# Nanobody variants against a Geodermatophilus STAS domain-containing protein

Target, a STAS domain-containing protein from Geodermatophilus: MSQGTADTTTSGDPWTGADTRPQAPSFTATLDQVHGVVRTRGHLDALAADLLSGSIVALQRQGHRELTVQLRPLATIDADARRLLTDLAGRLAVDGVRLTFE

Starting nanobody, numbered sequentially along the chain: EVQLVESGGGLVKPGGSLRLSCAASGFTFVLYGMAWFRQAPGKEREFVSAIDGEGSTNYADSVKGRFTISRDNAKNSLYLQMNSLRAEDTAVYYCAAVAGYAIPISARAFTVWGQGTLVTVSS

The predicted pose of the binder on its target:
Amino acid sequence: MSQGTADTTTSGDPWTGADTRPQAPSFTATLDQVHGVVRTRGHLDALAADLLSGSIVALQRQGHRELTVQLRPLATIDADARRLLTDLAGRLAVDGVRLTFE
Amino acid sequence: EVQLVESGGGLVKPGGSLRLSCAASGFTFVLYGMAWFRQAPGKEREFVSAIDGEGSTNYADSVKGRFTISRDNAKNSLYLQMNSLRAEDTAVYYCAAVAGYAIPISARAFTVWGQGTLVTVSS
């Protein structure tokens, strides 16, 4: 009986912090501003990569010189998303900021 | 933990071939440019070849036409096919990685390094 009341949180980490929506969003990101870390979940399409890039730049503006993106669980990454993120890593390196993708 | 592990080095006669492998772990491989460097005894580490996450390649002039770099993003692996080997190719070969689209040829730009695998080309 799979009607309406999906307890979709049984997989251990699908919780989004939103209301009781029937399914998790396709992409989420959580910022650890103390350690300069962005933790992500979900598929990395171009929109997700753009949102992630904004989060990374926000941490850079806070003065972080070493930033980490944790891509867990690893989702597929679209080609456009890959180009956006690798281009950002190169630009940050010119500014003296090391970006690591775990 | 972030790691690169090379394998496939050995002793080979001039004109022979070897294939090097580099296994990557602990980072999102497809977002990294990958490269091979080599270091002969008493010499500085020198650029051999590089490949970005989209498969675009670059080669040192001394290896063009003889060496082929490739990667398998599904296996998190980097390869170097070395053909027509010469005595001057004798060196420790290192796998290296850097996050980013453009791949520099300077060793200083690479942030992840393997331990190296020895290639000896001798009669």

All structures and binding outcomes below are computed predictions, not measurements.

## 1. p.Asp52Asn and p.Glu54Asp

These CDR2 replacements are predicted to boost binding, and the mutant becomes the parent sequence. Shortening binder residue 54 moves its salt bridge from target Arg83 to neighbouring Arg82 on the same helix, while binder Tyr101 loses its hydrogen bond to Arg83. Residue 52 has no stable contact in either form, and neither replacement can be credited alone.

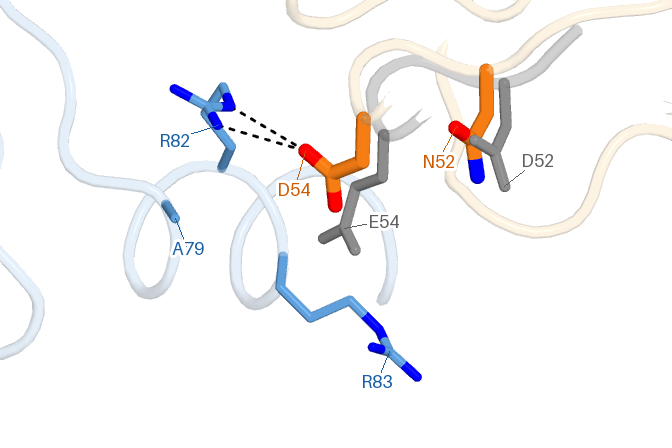
p.Glu54Asp and p.Asp52Asn, with old side chains gray, new ones orange, and target Ala79, Arg82 and Arg83 blue. Here and below, any dashes link polar atoms that lie close in one sampled model; only those that persist from model to model count as bonds in the text.

## 2. p.Asp54Glu and p.Tyr101Lys

This pair is expected to reduce affinity sharply, so the parent sequence stays. Binder Asp54 had paired with target Arg82, and CDR3 Tyr101 had rested against target Arg83 and Thr86, but the mutant cannot be placed reliably. Lysine may be repelled by the arginines, although its effect is not isolated.

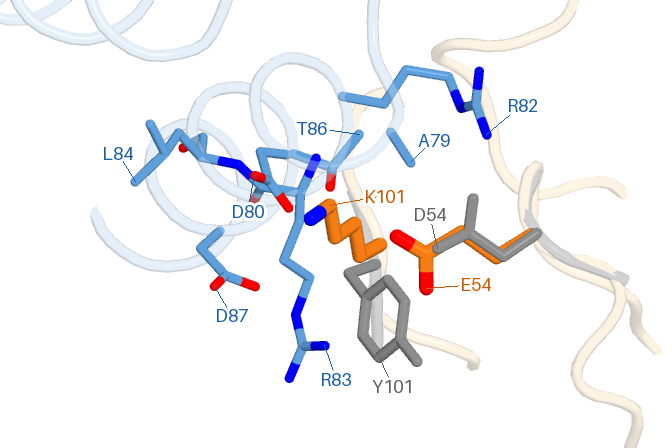
p.Tyr101Lys and p.Asp54Glu overlaid on the parent pose, with target Arg82, Arg83, Thr86 and Asp87.

## 3. p.Phe27Thr and p.Thr28Arg

The mutant is a far poorer predicted binder and is dropped. In the parent's CDR1, Phe27 only grazes the target, whereas Thr28 lies against target Leu71 and Phe101 and hydrogen-bonds to the strand backbone at Phe101 and Glu102. No convincing complex emerges, perhaps because a long arginine cannot fit where the backbones meet.

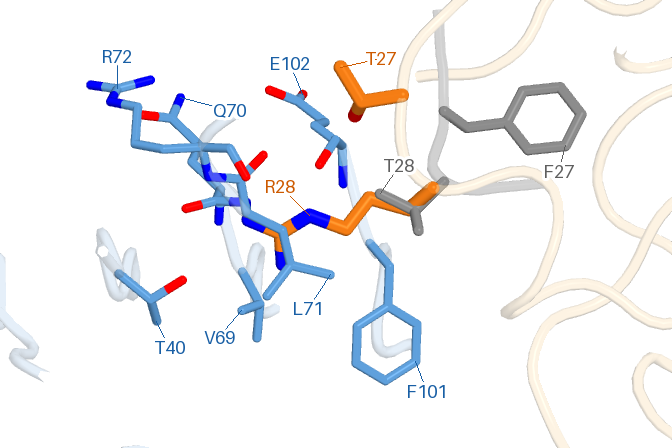
p.Thr28Arg and p.Phe27Thr superimposed on the parent pose, near target Leu71, Arg72, Phe101 and Glu102.

## 4. p.Gly26His and p.Tyr32Val

Together, these CDR1 replacements are computed to be highly unfavorable and are not kept. Binder Gly26 had brushed target Glu102, and binder Tyr32 had both leaned on target Phe101 and hydrogen-bonded to its backbone. The mutant's placement is uncertain. Valine lacks tyrosine's reach and hydroxyl, and histidine restricts the backbone more than glycine, so either could contribute.

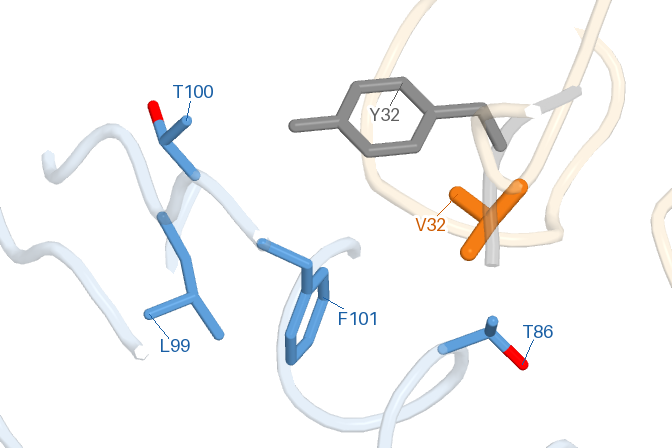
p.Tyr32Val on the parent pose, with target Thr86, Leu99, Thr100 and Phe101.

## 5. p.Tyr101Ile and p.Ile105Thr

This CDR3 pair is predicted to diminish binding and is set aside. Binder Ile101 keeps tyrosine's contact with target Thr86 but trades Arg83 for Asp87. A branched aliphatic group may suit this polar helix face less well than a ring that can lie along arginine. Binder residue 105 makes no lasting contact before or after, though an indirect effect is possible.

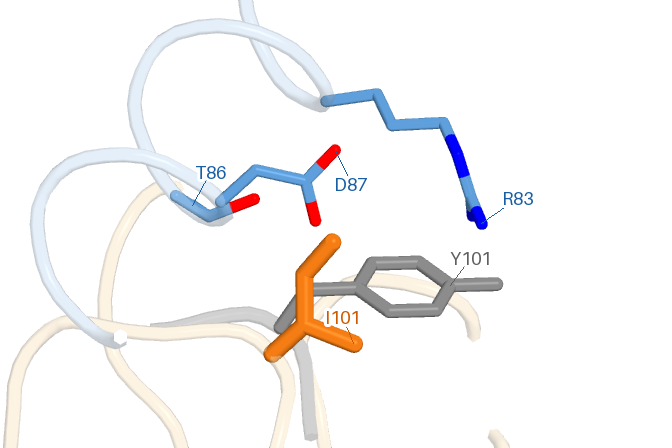
p.Tyr101Ile beside target Arg83, Thr86 and Asp87.

## 6. p.Phe27Leu and p.Leu31Arg

A much poorer predicted binder results, and the parent sequence stands. Binder Phe27 is peripheral, but Leu31 sits between the target's helix, at Arg82 and Thr86, and its strand, at Phe101. The mutant has no dependable binding geometry, plausibly because it would bury a positive charge beside Arg82.

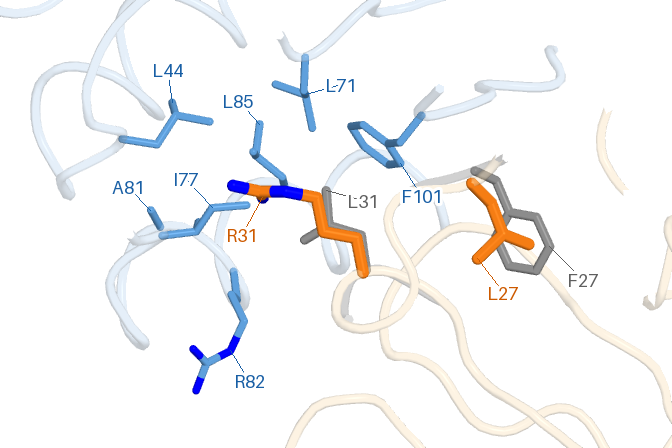
p.Leu31Arg and p.Phe27Leu laid onto the parent pose, with target Leu71, Ile77, Arg82 and Phe101.

## 7. p.Thr28Ala and p.Leu31Gln

These replacements are expected to reduce affinity greatly and are discarded. Binder Thr28 and Leu31 both touch target Phe101 in the parent, and without them no clear pose is found. Alanine removes a hydroxyl and some packing surface, while glutamine puts a polar amide in place of a hydrophobic contact. Either change could explain the loss.

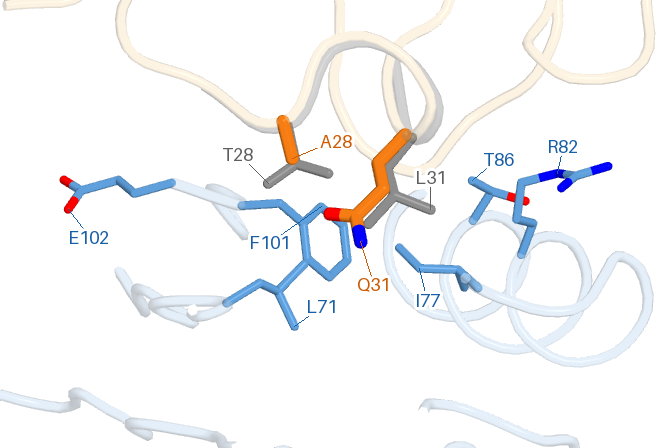
p.Leu31Gln and p.Thr28Ala on the parent pose, with target Leu71, Arg82, Thr86 and Phe101.

## 8. p.Asp54Glu and p.Arg108Ser

These replacements are expected to enhance affinity, and both enter the parent sequence. Binder residue 54 returns to glutamate and gives up its salt bridge with target Arg82, while CDR3 residue 108 has no regular partner in either form. The contacts do not explain the gain. Removing a positive charge might ease the approach to an arginine-bearing surface.

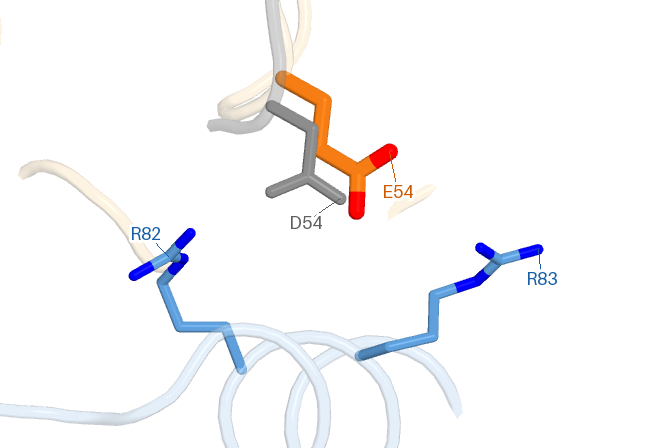
p.Asp54Glu with target Arg82 and Arg83.

## 9. p.Val30Phe and p.Tyr101Lys

The combination is computed to be strongly unfavorable and is not retained. Binder Val30 and Tyr101 had rested on target Arg82 and Arg83, respectively, and the mutant finds no reliable position. Lysine at 101 also featured in mutant 2, which fits charge repulsion, but the bulkier phenylalanine could crowd the helix too.

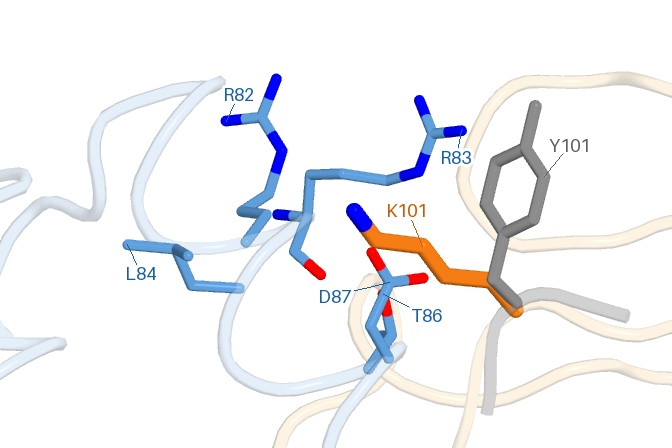
p.Tyr101Lys overlaid on the parent pose, near target Arg82, Arg83, Thr86 and Asp87.

## 10. p.Gly33Val

This single CDR1 replacement gives a better predicted binder and is carried forward. Neither glycine nor valine consistently touches the target, so direct contacts offer no explanation. Valine may stiffen the loop and help position binder Leu31 and Tyr32.

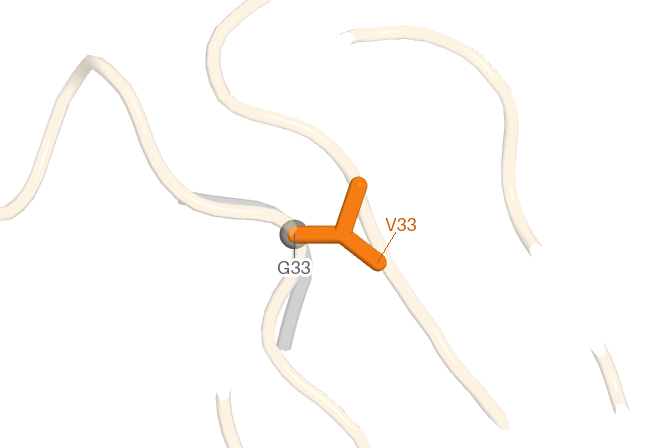
p.Gly33Val, with no target residue close enough to be drawn.

## 11. p.Ser56Asp and p.Thr111Asp

Predicted binding is essentially unchanged, and the parent sequence is kept. Binder residue 56 in CDR2 still lacks a stable contact, and CDR3 Asp111 lies against target Arg98 as threonine did. Binder Glu54 gains a salt bridge with target Arg82, without evident net benefit.

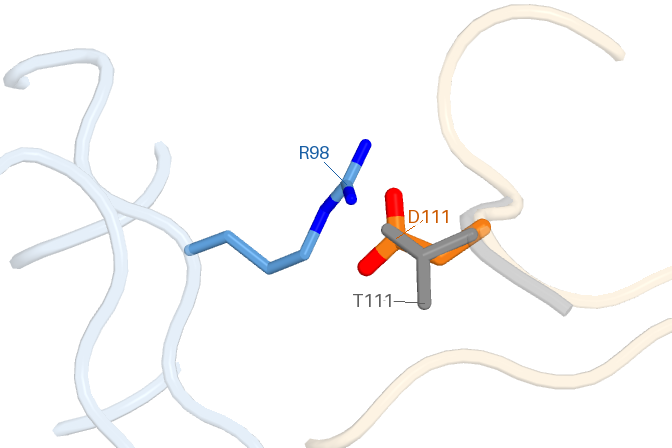
p.Thr111Asp beside target Arg98.

## 12. p.Glu54Arg

Reversing this charge is predicted to diminish binding severely, so glutamate stays. Binder Glu54 only skims target Arg83, yet the arginine mutant cannot be docked with confidence. Repulsion from target Arg82 and Arg83 is a likely cause, as both acidic residues have been accommodated here.

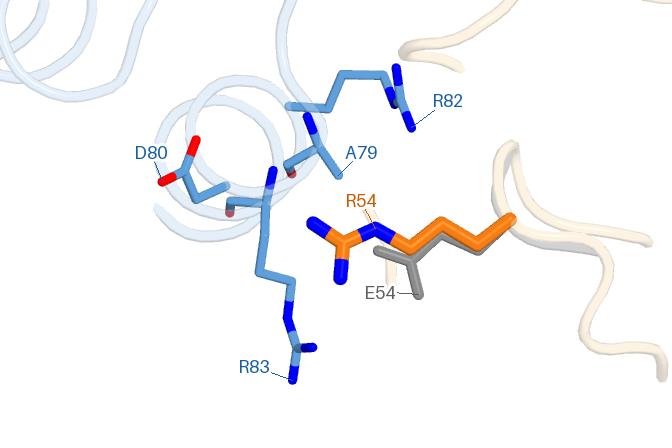
p.Glu54Arg on the parent pose, with target Ala79, Asp80, Arg82 and Arg83.

## 13. p.Phe27Leu and p.Gly100Ala

The pair is computed to be roughly neutral and is not adopted. Binder Leu27 grazes target Phe101 and Glu102 as phenylalanine did. In CDR3, Ala100 keeps a light touch on target Thr86 but not Ala89. Tolerance of Leu27 here suggests that Arg31 was the main liability in mutant 6.

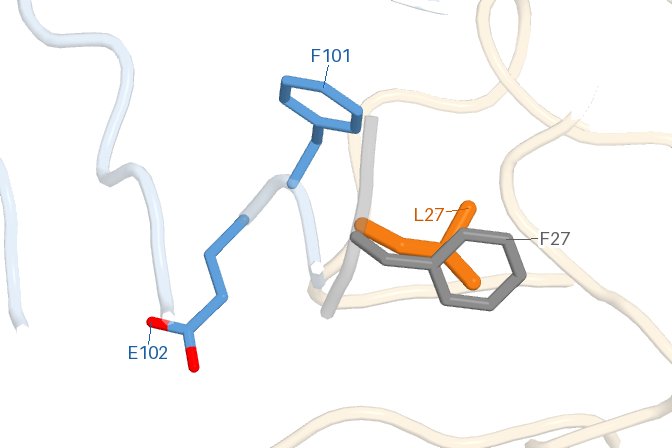
p.Phe27Leu with target Phe101 and Glu102.

## 14. p.Gly53Ser and p.Ile105Thr

Expected affinity stays about level, and the parent sequence remains. Binder Ser53 picks up a faint contact with target Thr86, and binder Glu54 forms a salt bridge with target Arg83. Binder residue 105 again has no steady partner, and its apparent tolerance of threonine points toward Ile101 as the problem in mutant 5.

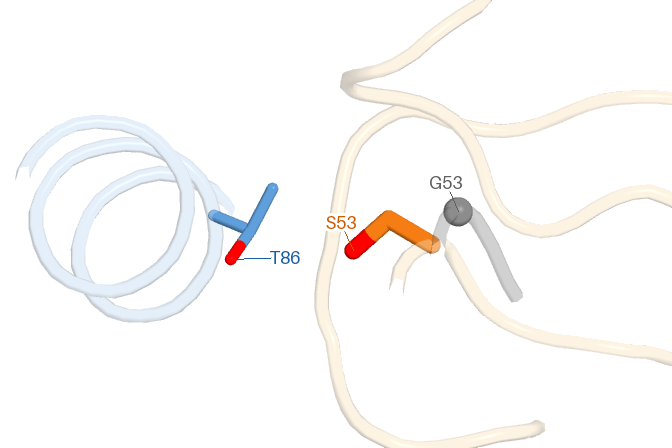
p.Gly53Ser near target Thr86.

## 15. p.Tyr32Leu

On its own, this replacement is expected to reduce affinity steeply, and it is rejected. Binder Tyr32 had supplied ring packing and a hydrogen bond to the backbone at target Phe101, and the leucine mutant has no well-defined pose. Hydrophobicity alone appears insufficient, although the roles of ring and hydroxyl are not separated.

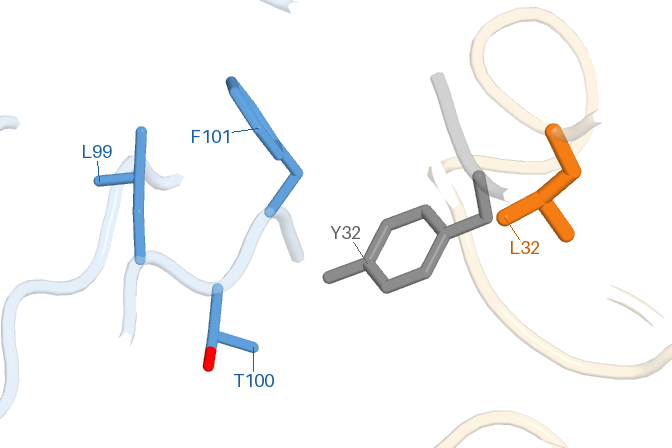
p.Tyr32Leu with target Leu99, Thr100 and Phe101.

## 16. p.Gly100Glu and p.Thr111Asp

This mutant is a far poorer predicted binder and goes no further. Binder residue 100 now brushes target Thr86 and Gly90 instead of Thr86 and Ala89, and binder residue 111 loosens its contact with target Arg98. Since Asp111 was tolerated in mutant 11, Glu100 is the likelier cause, perhaps too large or too charged to sit against the helix.

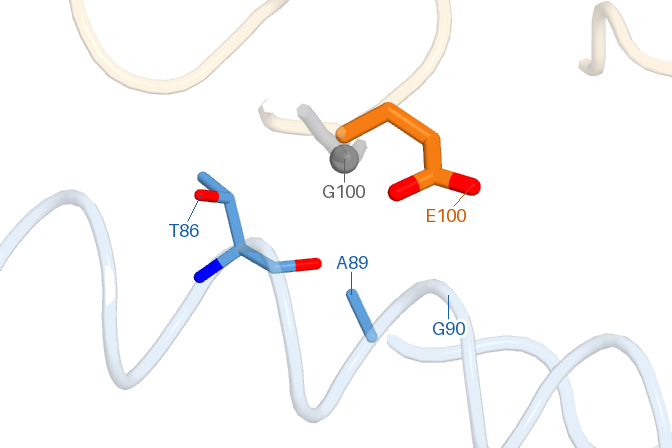
p.Gly100Glu beside target Thr86, Ala89 and Gly90.

## 17. p.Gly100Ser and p.Tyr101Arg

These adjacent CDR3 replacements are predicted to diminish binding greatly and are left out. In the parent, Gly100 lightly meets the target helix and Tyr101 covers its Arg83 and Thr86. No trustworthy pose remains, as in both Lys101 mutants. A positive charge here seems unsuitable, though it always arrives with a second replacement.

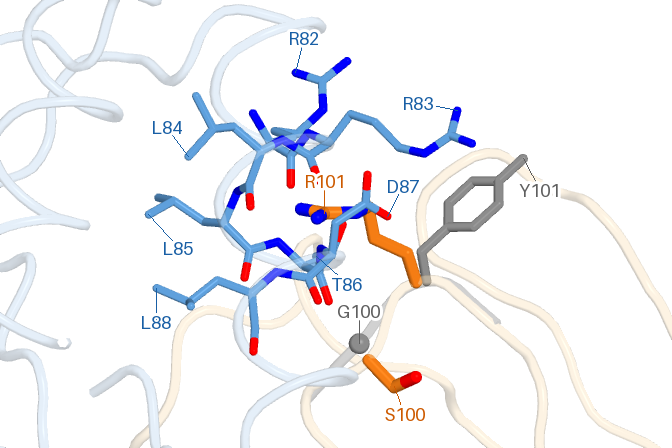
p.Tyr101Arg and p.Gly100Ser superimposed on the parent pose, with target Arg82, Arg83, Thr86 and Asp87.

## 18. p.Tyr32Arg and p.Tyr101Phe

Replacing both tyrosines is computed to be very unfavorable, and the parent sequence holds. Binder Tyr32 had engaged the target strand and Tyr101 the helix, but the mutant's position is unresolved. Given mutant 15, losing Tyr32 could suffice, so whether binder residue 101 needs its hydroxyl remains open.

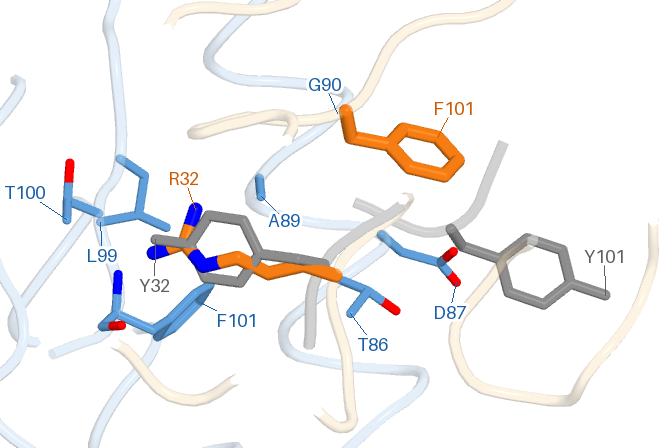
p.Tyr101Phe and p.Tyr32Arg on the parent pose, with target Thr86, Asp87, Leu99 and Phe101.

## 19. p.Gly26Ile

This replacement is expected to reduce affinity markedly and is not kept. Binder residue 26 loses its slight contact with target Glu102, and binder Phe27 settles against target Leu71, Arg72 and Leu74. Binder Thr28 loses its packing on target Phe101 and its hydrogen bonds to the strand. Glycine probably permits a loop shape that isoleucine disfavors, and the new packing does not appear to compensate.

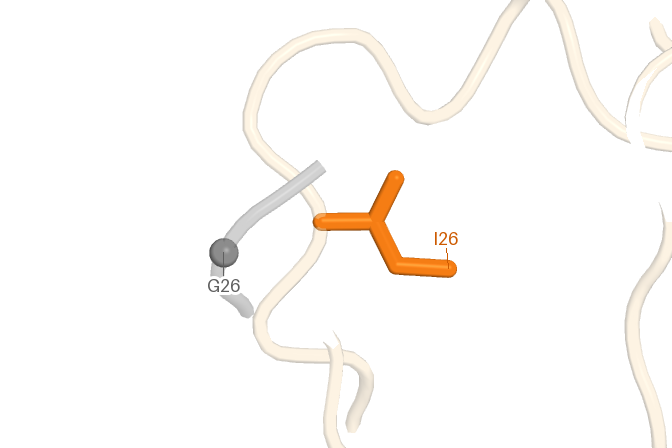
p.Gly26Ile, with no target residue near enough to be shown.

## The resulting design and what the predictions favor

Mutant 10 is the best overall, a far better predicted binder than the starting nanobody: EVQLVESGGGLVKPGGSLRLSCAASGFTFVLYVMAWFRQAPGKEREFVSAINGEGSTNYADSVKGRFTISRDNAKNSLYLQMNSLRAEDTAVYYCAAVAGYAIPISASAFTVWGQGTLVTVSS

It carries p.Gly33Val, p.Asp52Asn and p.Arg108Ser, with residue 54 back at glutamate. None of these replacements makes a stable target contact, so any benefit is presumably indirect, and only Val33 is tested alone. The modelled interface is moderately confident.

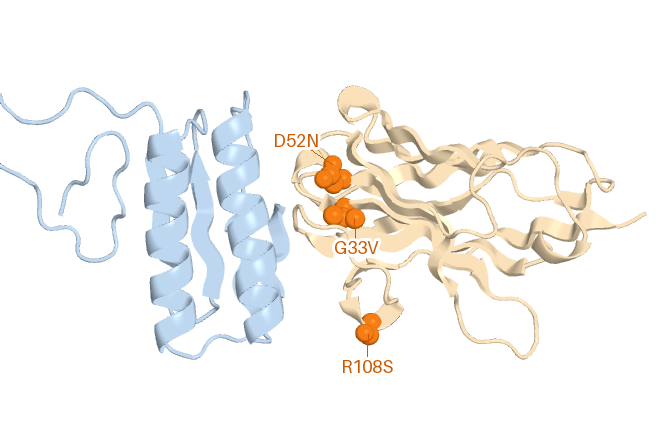
The whole final complex, with the target pale blue, the binder pale orange and side chains that differ from the start as orange spheres.

The predictions favor a binder that grips the target strand around Phe101 while covering the helix at Arg82, Arg83 and Thr86. CDR1 carries much of this interface, with compact, hydrogen-bonding Thr28, hydrophobic Val30 and Leu31, and aromatic, hydroxyl-bearing Tyr32. In CDR3, Ala99 meets target Phe101, the ring of Tyr101 lies on the helix, and Thr111 rests against target Arg98. Among these residues, the case for Tyr32 is firmest, as the others are changed only in pairs or, for Ala99, not at all.

Around this core, the predictions favor glycine at binder position 26, valine at 33, a small residue at 100 and an acidic one at 54, although added salt bridges bring no clear gain. They argue against positive charge at binder positions 31, 54 and 101, near the target's arginines, and against any replacement that pulls Thr28 off the target strand.